# Fitting a minibinder to a DUF1876 protein

The binder covers a surface of strands and loops where acidic side chains lie beside aromatic and aliphatic ones. This surface belongs to the target, a DUF1876 domain-containing protein from Mycobacteriaceae. Every structure and outcome here is a model's prediction, and none comes from experiment.

Target sequence: MSAAGYAVPLPPGADPKHADAWEVVNGVPVRLVWSHPLLPAGAGVDVRVVCTQAGDGHVLTEEPPEVYWDDEAGHSPAVARQVAKALIEAADLADQWASRQLRLVQGGA

Starting 75-residue minibinder: MKIEDLSNKGTAYVEINGEILKFKNKSLRDIKKQLFIPYPPKVYVEDDIVILEGKQRVGGELKDLKAKIVRWEPA

Folding the sequences together gives this model.
Amino acid sequence: MSAAGYAVPLPPGADPKHADAWEVVNGVPVRLVWSHPLLPAGAGVDVRVVCTQAGDGHVLTEEPPEVYWDDEAGHSPAVARQVAKALIEAADLADQWASRQLRLVQGGA
Amino acid sequence: MKIEDLSNKGTAYVEINGEILKFKNKSLRDIKKQLFIPYPPKVYVEDDIVILEGKQRVGGELKDLKAKIVRWEPA
């Protein structure tokens, strides 16, 4: 169920194609939001950040951002170094999302 | 069962490819994060069963995934 009549801004770095439909938890609308991949598609590992965003735009602290990776097998040392860098970048992005607060539109006050 | 019943954690019995998997202490969002990374599934009710339909990247391929929550036990 989507929010009617307006769009809630996604956190920076979010992939708009991977924002989930809204659901209601204890009267509060929430959705899962996924980042763009932090590695190129050919790397064999998909590294992303996920969070739960409330209808007022803030990121839930009770369901904090997480770093996800999908890994099938061992990798060359070069790929392993790329994954390590991506995981660090993902952790940094997750921290940014965890600090996200509802922001009033400054020009519309 | 209704989609909103799964909003909080509980035990889900999920049928995938004819087999039933048990998801303990999981909400609908947890199940989505486990099965449909990062492609949001379509979620709907058919015959009192909550169904998730979507795609999951497995290795280098996108594969269709249909998951039926055939039983739900609140926490």

Each mutant is built from and compared with the working design, the best sequence so far.

## The helix and its surroundings

On the binder's helix, Lys33 lies against target Leu32, Trp34, Val50 and Tyr68 and forms a salt bridge with Glu66, so what does p.Lys33Met do? It is expected to reduce affinity sharply. The mutant cannot be placed reliably on the target, perhaps because methionine offers a long chain but no charge.

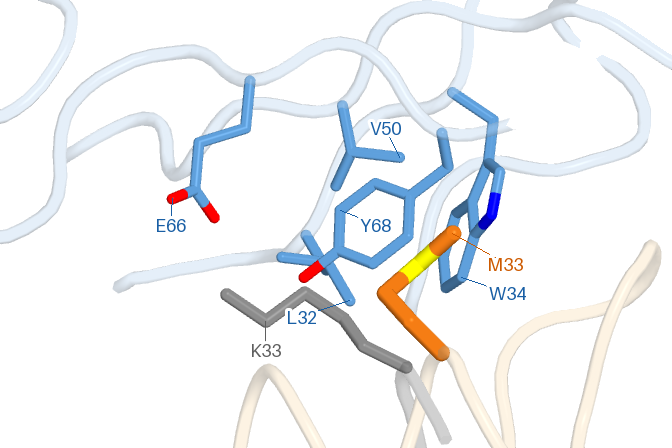
The p.Lys33Met site, with the old side chain gray, the new one orange, and target Leu32, Trp34, Val50, Glu66 and Tyr68 blue. The close-ups each come from a single predicted structure, whose polar contacts are dashed; some don't hold up in repeat predictions, and the text doesn't count them.

Binder Arg29 pairs with target Glu23 and Glu63, Tyr39 rests on target His18, and Gly59's backbone hydrogen-bonds to target Glu72. What follows from combining p.Arg29His, p.Tyr39Leu and p.Gly59Asn? A large predicted loss follows, with no dependable binding geometry. Removing arginine's charge may contribute, but the effects cannot be separated.

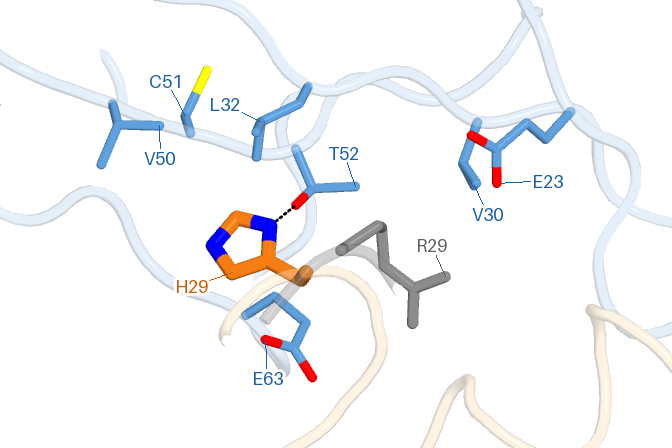
Binder p.Arg29His among target residues including Glu23, Leu32 and Glu63.

What about p.Val58Lys on the binder's fourth strand, where valine only grazes target Glu72? This is expected to enhance affinity and joins the working design. The lysine merely brushes target Asp70, so contacts do not explain the result, though attraction to the acidic surface might.

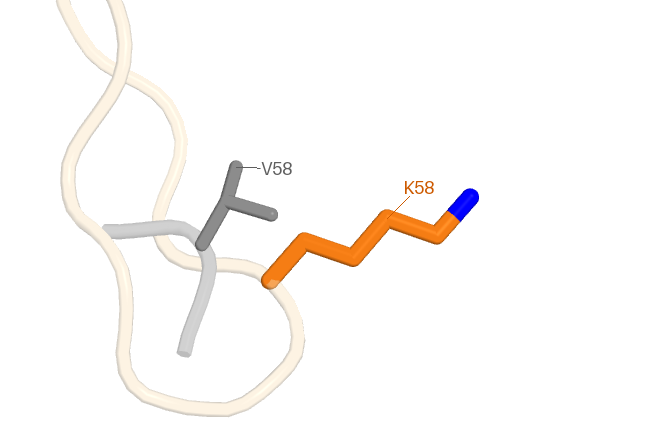
Binder p.Val58Lys, with no target residue near enough to draw.

## The loop facing target His18 and Trp34

Binder Ile37 meets target Trp34 and Tyr68, while Pro38 meets target His18, Trp34 and Arg48; binder Lys22 has no lasting partner. How do p.Lys22Glu, p.Ile37Phe and p.Pro38Ala fare together? They bring a predicted gain, and all are kept.

Phe37 additionally reaches target Asp46, Arg48 and Trp69, while Glu22 stays out of contact. Hydrogen bonds form from Ala38's backbone to target His18 and from Tyr39 to target Asp46, which loses its salt bridge with binder Arg57. The loop may sit better, but no single replacement can take the credit.

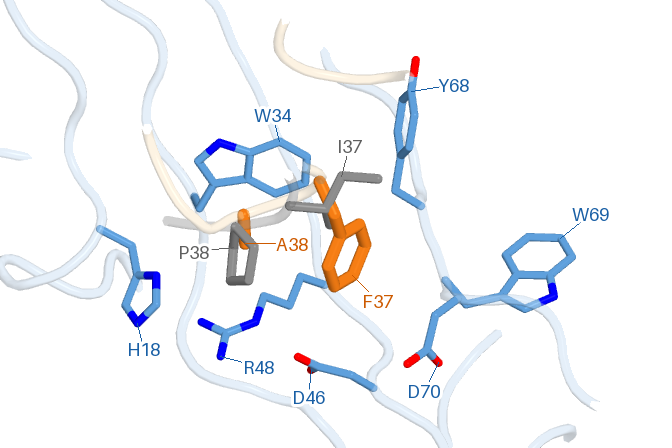
Binder p.Ile37Phe and p.Pro38Ala with target residues including His18, Trp34, Arg48 and Tyr68.

With binder Tyr39 now touching target His18 and bonding to Asp46, what does p.Tyr39Lys bring? The result is a predicted loss. Lysine still meets His18 but makes no bond to Asp46, and its flexible chain may fit less snugly than a ring.

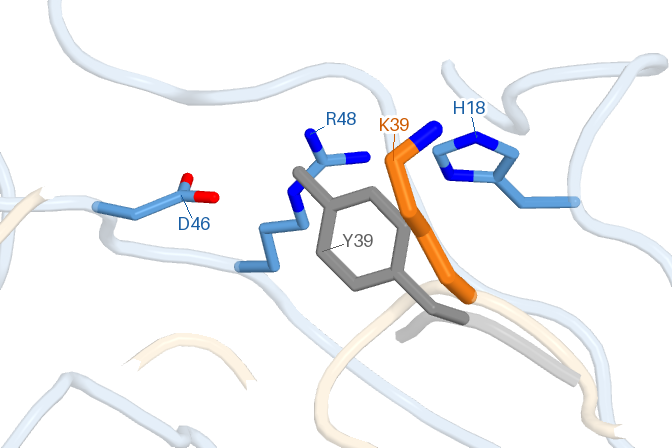
Binder p.Tyr39Lys beside target His18, Asp46 and Arg48.

Binder Ala38 nestles against target Trp34 and Arg48, its backbone bonded to His18. How does p.Ala38Arg perform? Predicted affinity falls steeply. Arginine adds a salt bridge to target Asp46 but comes close to the positive Arg48, so repulsion and crowding probably outweigh the new pairing.

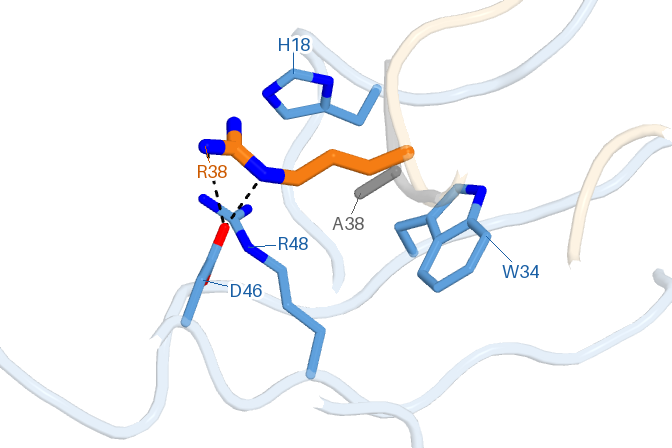
Binder p.Ala38Arg amid target His18, Trp34, Asp46 and Arg48.

## The helix across target Leu32

What happens with p.Lys32His, where the binder's lysine pairs with target Asp20 and leans on target Leu32? It is expected to reduce affinity greatly. Histidine keeps Leu32 but trades the salt bridge for a hydrogen bond, suggesting that Asp20 prefers a full positive charge.

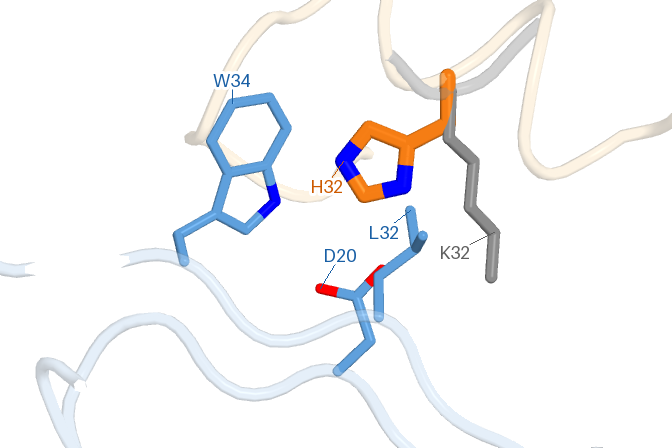
Binder p.Lys32His near target Asp20, Leu32 and Trp34.

Binder Arg29 also touches target Leu32 while bridging Glu23 and Glu63, so where does p.Arg29Pro lead? It leads to a large predicted loss. Proline retains only Leu32; the missing salt bridges are a likely cause, and proline may also disturb the helix.

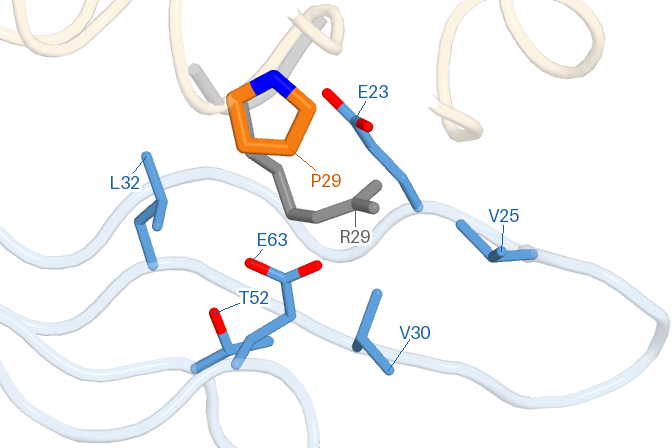
Binder p.Arg29Pro facing target residues including Glu23, Leu32 and Glu63.

How does p.Lys33Leu play out, given that lysine spans the target's hydrophobic patch and Glu66? The predicted loss is severe. Leucine keeps target Leu32, Trp34, Val50 and Tyr68 but cannot pair with Glu66, and binder Ser7 and Asn8 lose their original contacts. Alongside the methionine mutant, this suggests that hydrophobic contact cannot substitute for the charge.

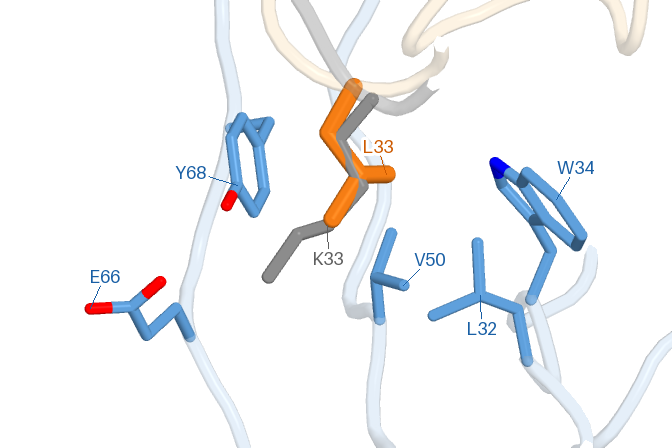
Binder p.Lys33Leu against target Leu32, Trp34, Val50, Glu66 and Tyr68.

## Around target Asp46, Arg48 and Glu72

Binder Phe37 spreads over target Trp34, Asp46, Arg48, Tyr68 and Trp69. What comes of p.Phe37Gly? Predicted affinity is essentially unchanged, and the working design keeps phenylalanine. Glycine only skims Trp34, so the contacts leave this unexplained; a well-connected side chain need not be essential.

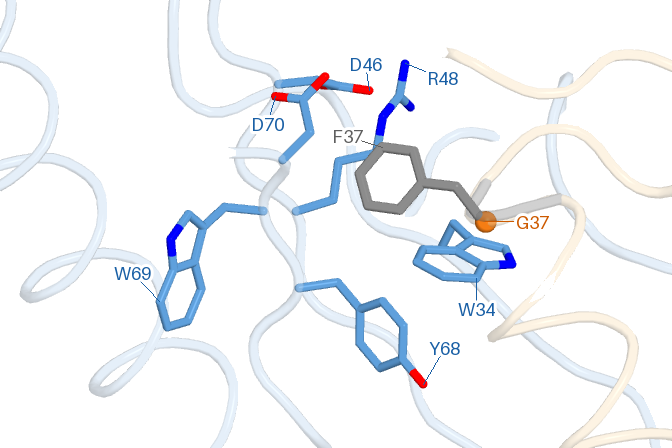
Binder p.Phe37Gly with target residues including Trp34, Tyr68 and Trp69.

What is the effect of p.Lys58Arg, when the working design's lysine has just a glancing contact with target Glu72? Little change in affinity is expected, so lysine stays. Arginine forms a salt bridge with Glu72, but exposed ion pairs often do little more than repay the cost of shedding water, as may happen here.

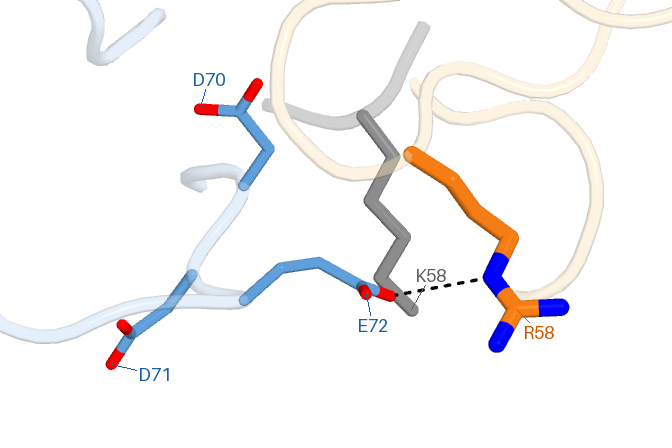
Binder p.Lys58Arg alongside target Asp70, Asp71 and Glu72.

Back at binder Tyr39, the partner of target His18 and Asp46, how does p.Tyr39Gln fare? It is expected to reduce affinity. Glutamine scarcely reaches His18 and lacks the Asp46 bond, which again hints that the ring fits better than a flexible polar chain.

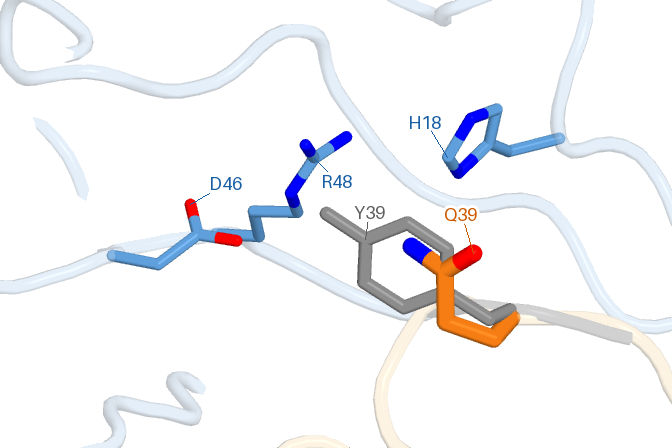
Binder p.Tyr39Gln near target His18, Asp46 and Arg48.

And p.Ala38Asn, at the alanine lodged by target His18, Trp34 and Arg48? Here there is a large predicted loss. Asn38 hydrogen-bonds to target Asp46 and, through its backbone, to Arg48, but abandons His18 and Trp34. As with arginine, a larger polar side chain seems ill suited to this space.

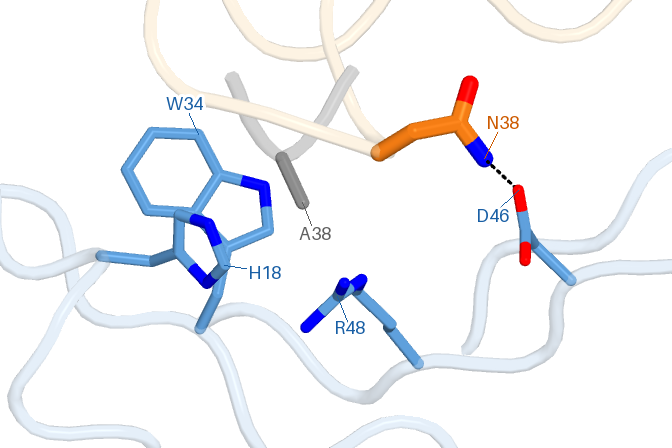
Binder p.Ala38Asn among target His18, Trp34, Asp46 and Arg48.

## From target Glu23 to Asp70

What does p.Arg29Lys do where the binder's arginine engages target Glu23, Glu63 and Leu32? It gives a predicted loss, milder than proline's. Lysine preserves those partners and adds target Thr52, but binder Ser7 and Tyr39 lose hydrogen bonds. Arginine's broad tip may therefore matter as well as its charge.

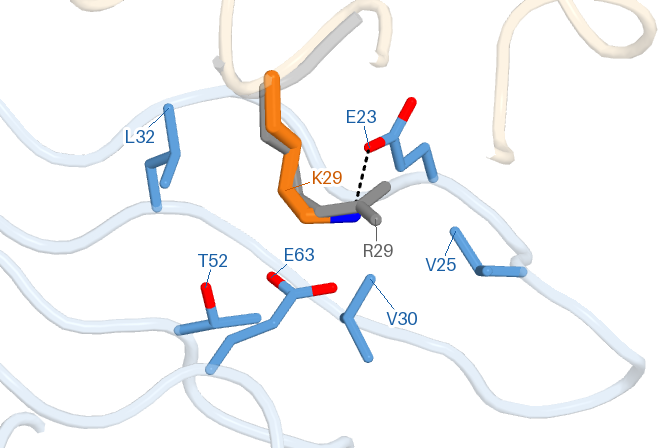
Binder p.Arg29Lys with target residues including Glu23, Leu32, Thr52 and Glu63.

Binder Phe37 covers the target's aromatic cluster, Pro40 rests on target His18 and Asp20, and Gly59's backbone bonds to target Glu72. What results from p.Phe37Tyr, p.Pro40Asn and p.Gly59Lys? Together they are expected to reduce affinity.

Tyr37 hydrogen-bonds to the target backbone at Asp46, Arg48 and Tyr68, and Asn40 bonds to target His18. However, Lys59 has no steady partner and binder Ala38 loses its contacts. A shifted loop could be responsible, though no one replacement can be blamed.

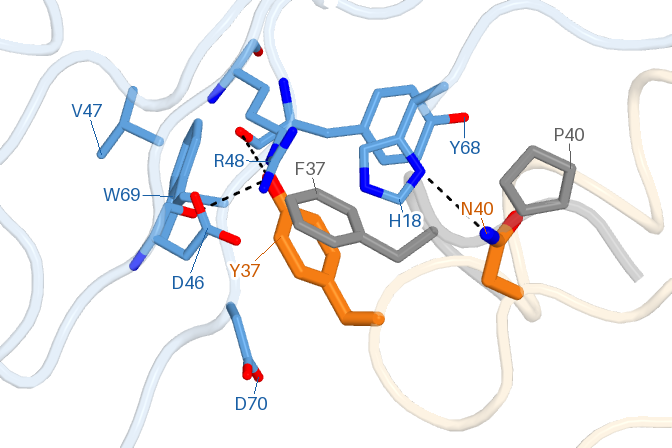
Binder p.Phe37Tyr and p.Pro40Asn with target residues including His18, Asp46, Arg48 and Tyr68.

On the binder's fourth strand, Arg57 lightly brushes target Asp46 and Asp70, so what does p.Arg57Ser yield? It yields a predicted gain and is carried forward. Ser57 hydrogen-bonds to Asp70, as do the backbones of binder Gly59 and Gly60, while Tyr39 releases Asp46. The smaller side chain probably lets this turn settle around Asp70.

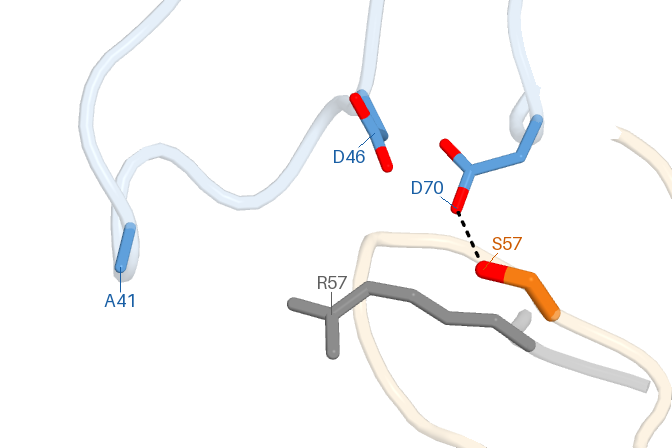
Binder p.Arg57Ser beside target Ala41, Asp46 and Asp70.

## The whole interface

The best design overall carries p.Lys22Glu, p.Ile37Phe, p.Pro38Ala, p.Arg57Ser and p.Val58Lys. It shows a large predicted gain over the start, and its interface is modelled with confidence.

Final sequence: MKIEDLSNKGTAYVEINGEILEFKNKSLRDIKKQLFFAYPPKVYVEDDIVILEGKQSKGGELKDLKAKIVRWEPA

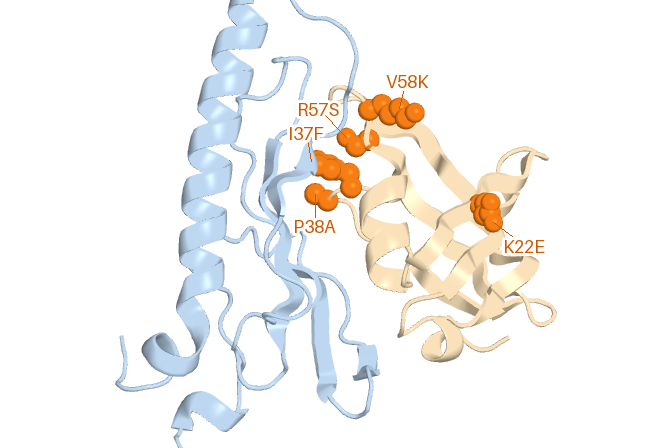
The final complex, with the target pale blue, the binder pale orange and side chains that differ from the start as orange spheres.

The predictions favor a binder helix that lays long, positive side chains across target Leu32 to reach the target's acids: Arg29 for Glu23 and Glu63, Lys32 for Asp20 and Glu23, and Lys33 for Glu66. They disfavor removing these charges, and even lysine falls short at position 29.

In the following binder loop, they favor a small Ala38 and an aromatic Tyr39, and argue against larger polar residues at 38 or flexible polar ones at 39. Position 37 accepts phenylalanine or glycine about equally. Near target Asp70, the preferred binder has lysine or arginine at 58 and a small hydrogen-bonding Ser57, with Gly59 and Gly60 offering their backbones. Extra polar contacts alone do not ensure a predicted gain, especially when they displace existing ones or bring like charges together.